Redesigning a Minibinder for DNA Polymerase Subunit Beta from Cyanophyceae

A phenylalanine, set in a helix beside an isoleucine and a valine and flanked by acidic residues, was the most distinctive feature of this site. The target was DNA polymerase subunit beta from Cyanophyceae, possibly a single domain of it, and the binder was a helical miniprotein of 78 residues. All structures and outcomes described here were predicted by a model, not measured in an experiment.

Target sequence: MAIALQLEPKLLSRLSTQTATERSSLEAALVNFCQRWQIEEFYLFGSVLRDDFRSDSDIDVMVKFLPHARWGFEIVDIQEELEQLFGRKVDLLTKASIEGSHNWIRRKEILGTARLLYVSG

Starting binder sequence: DDLAELREAMRALKEMKKILDPAFAEVDAAAGADDDSEERLALKKRVFAVIEAEFADRMAWVRDKLGLNDFESYLYNR

In the starting model, the target's Phe73 was surrounded by the binder's Leu13, Met16, Lys17 and Leu20 from the first helix, Phe48 and Met59 from the second, and Phe71 and Tyr74 from the third. The binder's first helix also reached across to the target's strand residues Asp91 and Leu93, while its third helix lay along the target loop containing Arg70. A script chose the replacements, making each round's on the best design so far.

Round 1. The verdict on Lys17 to His together with Asn77 to Val was a large drop in predicted binding. The binder's Lys17 had rested against the target's Phe73 and Val76 and formed a salt bridge with its Asp77. The binder's Asn77 had hydrogen-bonded to the target's Glu74 and the backbone of its Arg70. Histidine is shorter than lysine and mostly uncharged, and a valine side chain cannot hydrogen-bond, so either replacement could have done harm. The model could not place the variant reliably, and the starting design was kept.

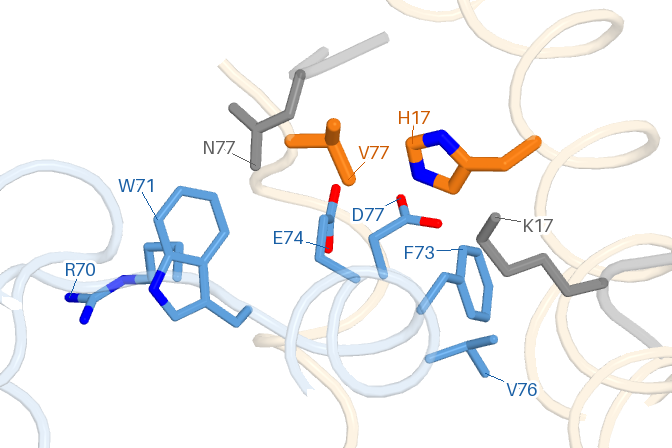
Binder Lys17 to His and Asn77 to Val near target Arg70, Phe73, Glu74, Val76 and Asp77, with old side chains in gray, new ones in orange and target residues in blue. In every panel, a dashed line is a polar contact in that particular model; a bond that most other predictions lack is treated as absent in the text.

Round 2. Carrying Leu6 to Asn, the binder was predicted to bind about as well as the starting design. Leu6, in the first helix, had touched the target's Leu93. Asparagine kept that contact and added a hydrogen bond to the backbone of the target's Leu92. Elsewhere, the binder's Asp2 met the target's Arg106 and its Tyr74 hydrogen-bonded to the target's Glu74, but its Phe48 and Phe71 lost touch with the target's Phe73. Gains and losses may have cancelled, and the replacement was not kept.

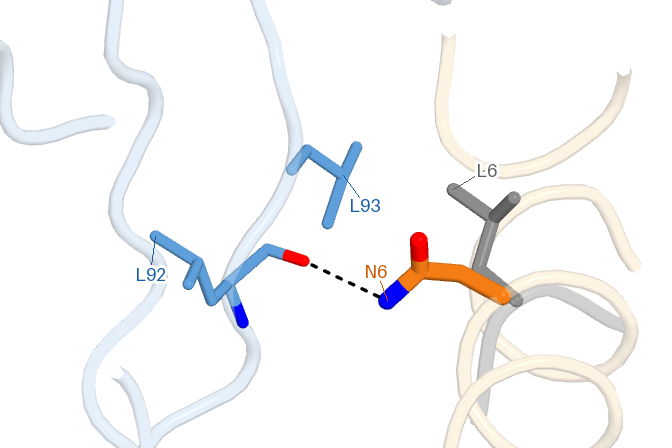
Binder Leu6 to Asn beside target Leu92 and Leu93.

Round 3. The variant with Lys17 to Val and Met59 to Val was predicted to bind far less strongly than the starting design. Both original side chains had reached the target's Phe73, from different helices. Valine is short, uncharged and less favorable in a helix, so it probably could neither cover the ring as well nor replace the salt bridge to the target's Asp77. No dependable binding arrangement emerged, the two effects could not be separated, and the pair was dropped.

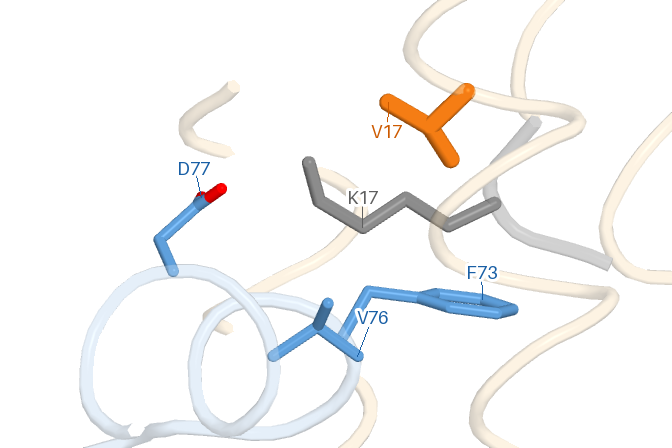
Binder Lys17 to Val near target Phe73, Val76 and Asp77, with the variant laid onto the earlier design's pose.

Round 4. In the computed comparison, Leu13 to Val with Tyr74 to Glu weakened binding greatly. Val13 still touched the target's Phe73 and Val76, as leucine had. In the binder's third helix, Tyr74 had lain against the target's Phe73 and Glu74. The new glutamate hydrogen-bonded to the backbone of that phenylalanine but put a negative charge close to the target's own glutamate. The binder's Ser73 also lost its hold on the target's Arg70. Charge repulsion and the missing aromatic ring were plausible causes, although Val13 may have contributed. Neither replacement was kept.

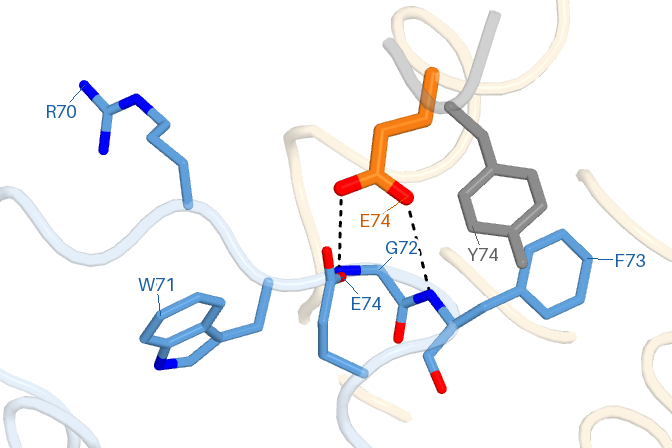
Binder Tyr74 to Glu near target Arg70, Gly72, Phe73 and Glu74, with the old binder laid onto the new pose.

Round 5. For the variant combining Asp2 to Ile and Asp70 to Ser, predicted binding was stronger than that of the starting design. Asp2, near the start of the first helix, had made no lasting contact, whereas isoleucine settled against the target's Ile98, Ser101 and Arg106. In the binder's loop before the third helix, Ser70 gave up the aspartate's salt bridge to the target's Arg70 and formed a backbone-to-backbone hydrogen bond with the target's Gly72. The binder's Leu3 and Asn69 also gained contacts, with the target's Phe45 and Arg70 respectively. Added nonpolar contact and a closer-fitting loop could each have helped, and both replacements entered the best design so far.

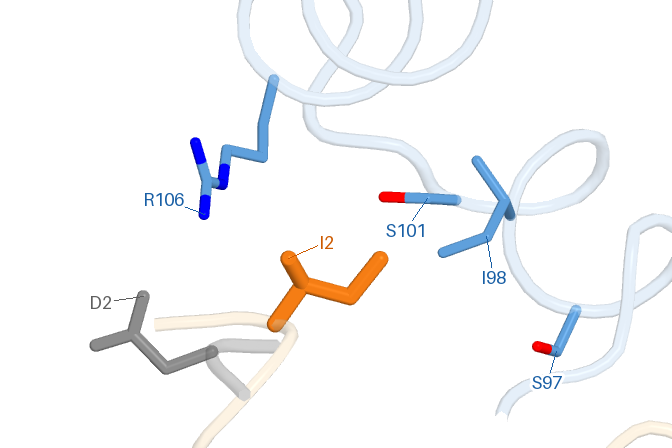
Binder Asp2 to Ile near target Ser97, Ile98, Ser101 and Arg106.

Round 6. With Leu6 to Asn in place, now alongside Ile2 and Ser70, the binder was predicted to outbind the best design so far. As in round 2, asparagine stayed against the target's Leu93 and hydrogen-bonded to the backbone of its Leu92, a suitable role for an amide beside a strand. The binder's Arg7 exchanged a salt bridge with the target's Asp60 for one with Asp58. This time no contacts with the target's Phe73 were lost, which may explain why the same replacement fared differently in a new background. Asn6 was carried forward.

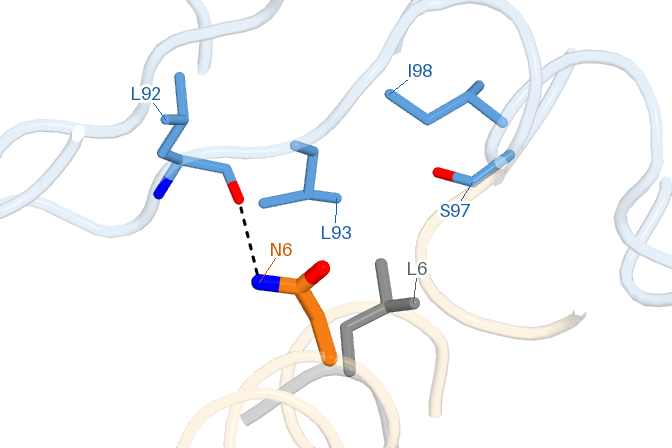
Binder Leu6 to Asn near target Leu92, Leu93, Ser97 and Ile98.

Round 7. The verdict on Leu66 to Tyr was reduced binding in the prediction. This binder residue, at the end of the second helix, kept its backbone hydrogen bond to the target's Thr94, and the new ring reached the target's Ile75. The binder's Leu13 also gained contact with Ile75, but its Met10 lost contact there, and its Arg7 no longer lay against the target's Asp91. The ring may have fitted poorly between the helices, disturbing its neighbors. Leucine was retained.

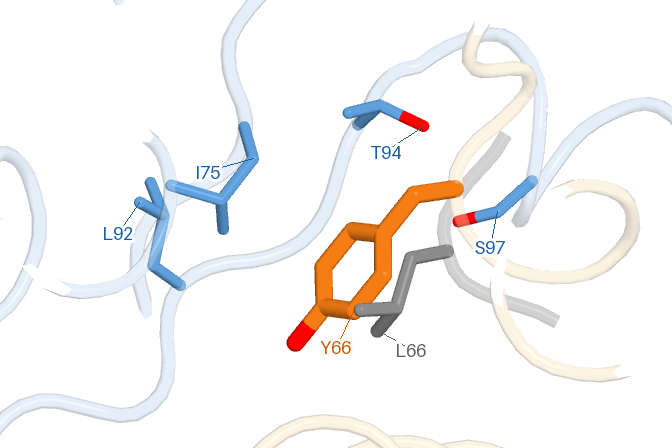
Binder Leu66 to Tyr near target Ile75, Leu92, Thr94 and Ser97.

Round 8. Carrying Ile2 to Tyr, the binder was expected to bind much like the best design so far. Isoleucine had by now been touching the target's Ser101 and Arg106, while tyrosine touched Arg106 and Leu93. The binder's Phe71 also lost contact with the target's Gly72. This edge of the site appeared to accept either a branched or an aromatic side chain, and Ile2 stayed.

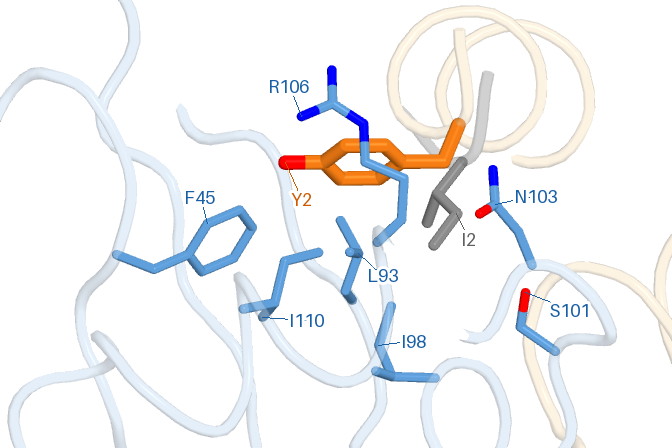
Binder Ile2 to Tyr near target Phe45, Leu93, Ile98, Ser101 and Arg106.

Round 9. The Leu3 to Met variant was predicted to bind about as strongly as the best design so far. Methionine preserved leucine's contacts with the target's Phe45 and Leu93 and extended to its Asp91, while the binder's Arg7 lost its salt bridge to the target's Asp58. The two similarly sized nonpolar residues seemed to serve this patch equally well, and Leu3 remained.

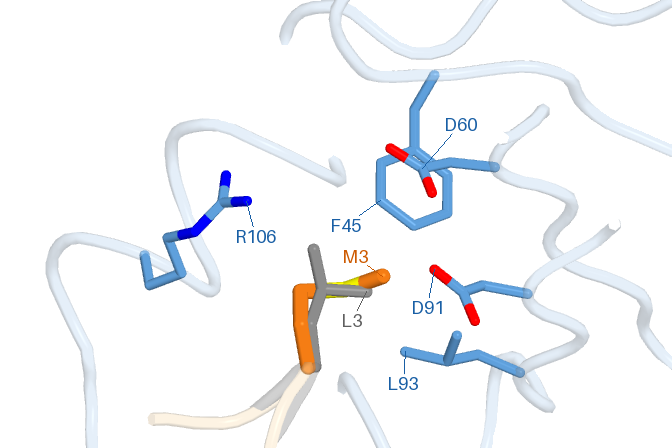
Binder Leu3 to Met near target Phe45, Asp60, Asp91, Leu93 and Arg106.

Round 10. In the computed comparison, Arg7 to Ile left binding essentially unchanged. Arginine had formed salt bridges with the target's Asp58 and Asp91, whereas isoleucine merely rested against Asp91. The binder's Leu3 moved from the target's Phe45 and Leu93 to Asp91, and its Asp1 paired with the target's Arg106. Either that new pairing compensated or the original bridges contributed little, as is common where water competes for charged groups. Arg7 was kept.

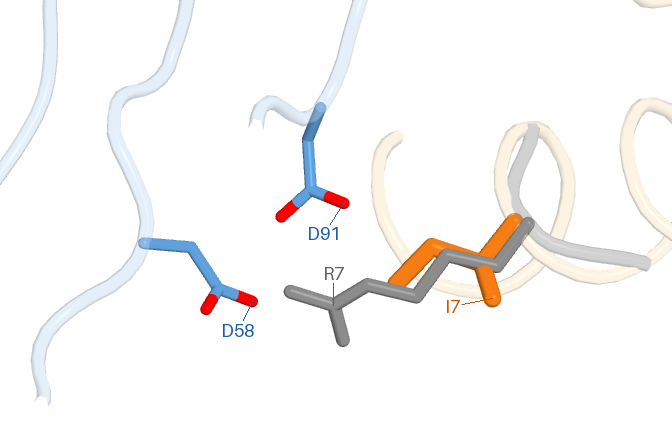
Binder Arg7 to Ile beside target Asp58 and Asp91.

Round 11. For Lys65 to Leu combined with Leu66 to Glu, predicted binding was far weaker than that of the best design so far. The binder's Lys65 had only grazed the target's Ser97, and leucine found no lasting partner. The new Glu66 lost the backbone hydrogen bond to the target's Thr94 and instead brushed the target's Phe65 and Leu66. The binder's Phe48 and Met59 left the target's Phe73, while its Ile51 arrived there and its Trp61 met the target's Thr94. These shifts suggested that the second helix had been repositioned, though by which replacement was unclear. Both were discarded.

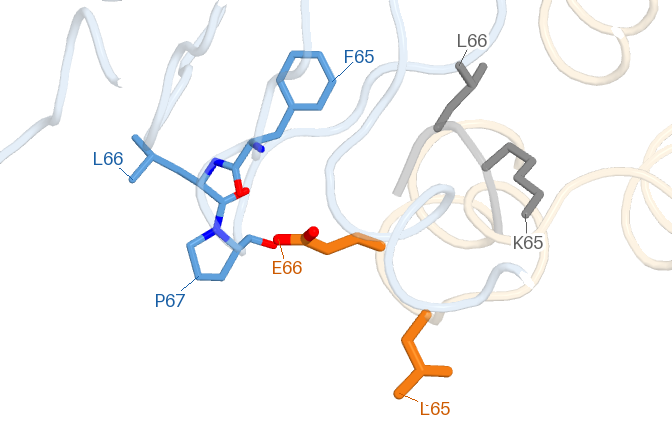
Binder Lys65 to Leu and Leu66 to Glu with target Phe65, Leu66 and Pro67, the old binder laid onto the new pose.

Round 12. With Asp1 to Ser in place, the binder was predicted to roughly match the best design so far. The terminal aspartate had made only a glancing contact with the target's Arg106, and serine made no steady contact. The binder's Leu3 additionally touched the target's Asp91. This probably mobile chain end seemed to matter little, and Asp1 stayed.

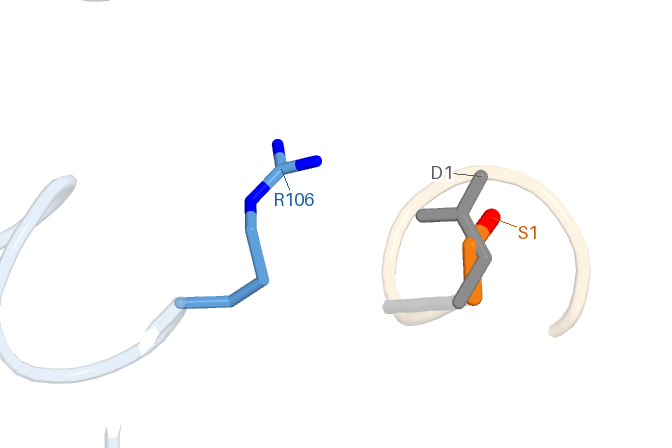
Binder Asp1 to Ser near target Arg106.

Round 13. The verdict on Gly67 to Tyr was greatly reduced binding in the model. Glycine, in the binder loop after the second helix, had lightly touched the target's Thr94, Ala96 and Ser97. Tyrosine pressed against the target's Ala96, Ser97 and Gly100, but the binder's Ser73 and Asn77 lost hydrogen bonds to the target's Arg70 and Glu74, respectively. On the target's Phe73, the binder's Phe24 replaced its Phe48. Glycine permits tight turns and close approach, so a bulky ring may have distorted the loop and the following helix. Gly67 was retained.

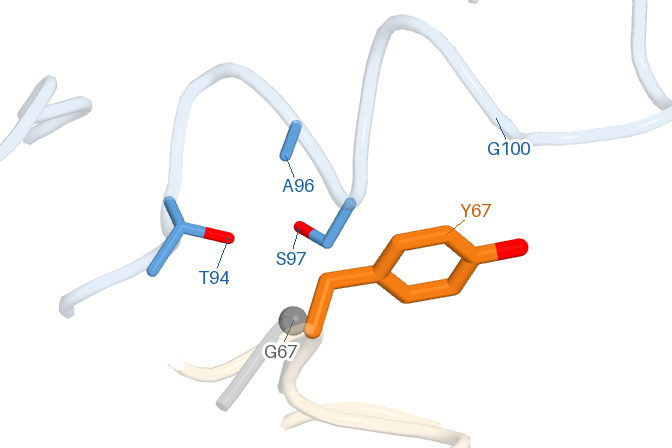
Binder Gly67 to Tyr near target Thr94, Ala96, Ser97 and Gly100.

Round 14. Carrying Leu66 to His, the binder was predicted to bind worse than the best design so far. The backbone hydrogen bond to the target's Thr94 survived. The binder's Arg7 lost its salt bridge to the target's Asp58, but that loss had been tolerated in rounds 9 and 10, so the contacts did not explain the result. As with tyrosine, a ring bearing polar atoms may have suited the binder's own packing less well than leucine, which stayed.

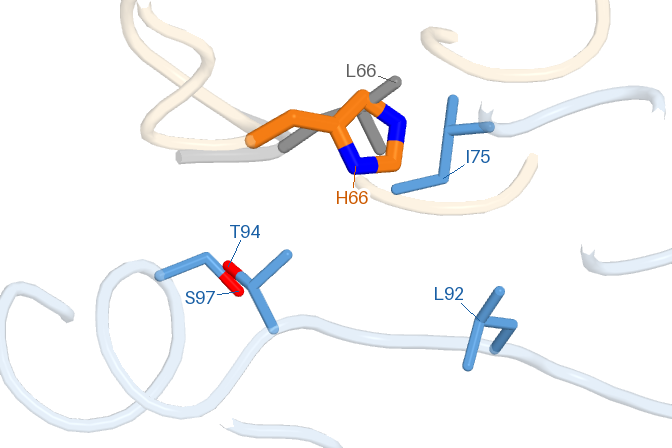
Binder Leu66 to His near target Ile75, Leu92, Thr94 and Ser97.

Round 15. The Ser73 to Val variant was predicted to bind less strongly than the best design so far. In the binder's third helix, serine had hydrogen-bonded to the target's Glu74 and the backbone of its Arg70. Valine still touched that arginine but made neither bond. Since no other contacts changed, the missing hydroxyl was the likeliest cause, and Ser73 was kept.

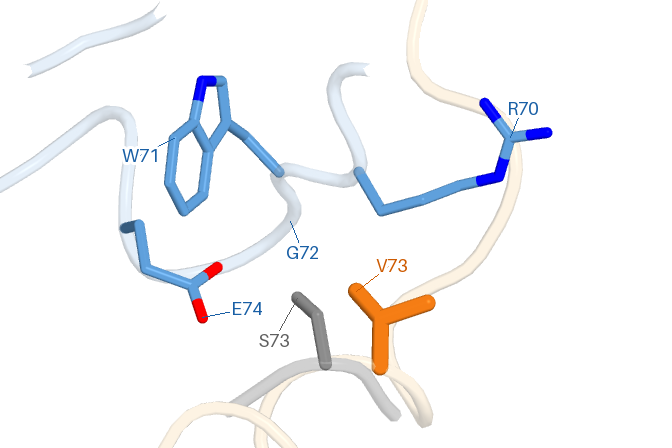
Binder Ser73 to Val near target Arg70, Trp71, Gly72 and Glu74.

Round 16. In the computed comparison, Met59 to Asn with Ser70 to Asn weakened binding sharply. The binder's Met59 had touched the target's Phe73, but the shorter, polar asparagine made no steady contact. In the binder's loop, Asn70 lost the backbone hydrogen bond to the target's Gly72 and only skimmed target residues Arg70 to Gly72. Either loss could have accounted for the decline, and neither replacement was kept.

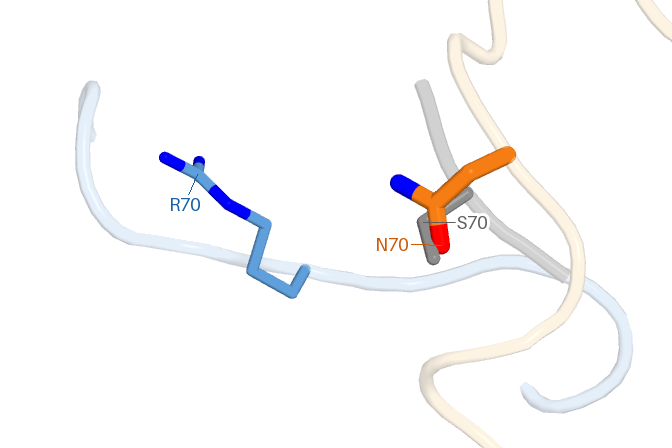
Binder Ser70 to Asn near target Arg70.

The best design overall came from round 6 and carried Asp2 to Ile, Leu6 to Asn and Asp70 to Ser. It was predicted to bind better than the starting design, and its interface was modelled with confidence.

Final binder sequence: DILAENREAMRALKEMKKILDPAFAEVDAAAGADDDSEERLALKKRVFAVIEAEFADRMAWVRDKLGLNSFESYLYNR

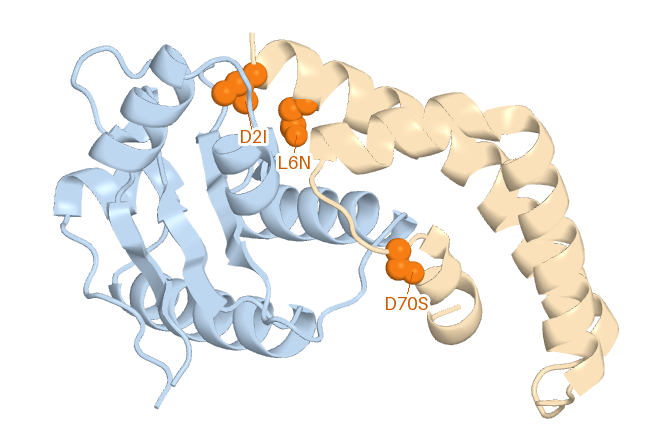
The whole final complex, with the target in pale blue, the binder in pale orange and side chains that differ from the start as orange spheres.

The predictions favored a binder that enclosed the target's Phe73 and the nearby Ile75 and Val76 with nonpolar and aromatic side chains, supplied by Met10, Leu13, Met16, Leu20, Phe48, Met59, Leu68, Phe71 and Tyr74. The binder's Lys17 added a long side chain whose charge complemented the target's Asp77. Every variant that shortened residues of this cluster was predicted to bind far worse, although each carried two replacements.

Around that center, the predictions favored small polar residues able to form hydrogen bonds: the binder's Asn6 against the backbone of the target's Leu92, once Ile2 and Ser70 were present, and its Ser73 against the target's Arg70 and Glu74. The binder's Ser70 and Asn77 fitted the same pattern, but were never tested alone. Binder position 2 accepted isoleucine or tyrosine, position 3 accepted leucine or methionine, and the charges at positions 1 and 7 appeared dispensable. The predictions argued against replacing the binder's Leu66 with tyrosine or histidine, putting a bulky ring in place of its Gly67, removing the hydroxyl of its Ser73 and, less certainly, placing a negative charge beside the target's Glu74.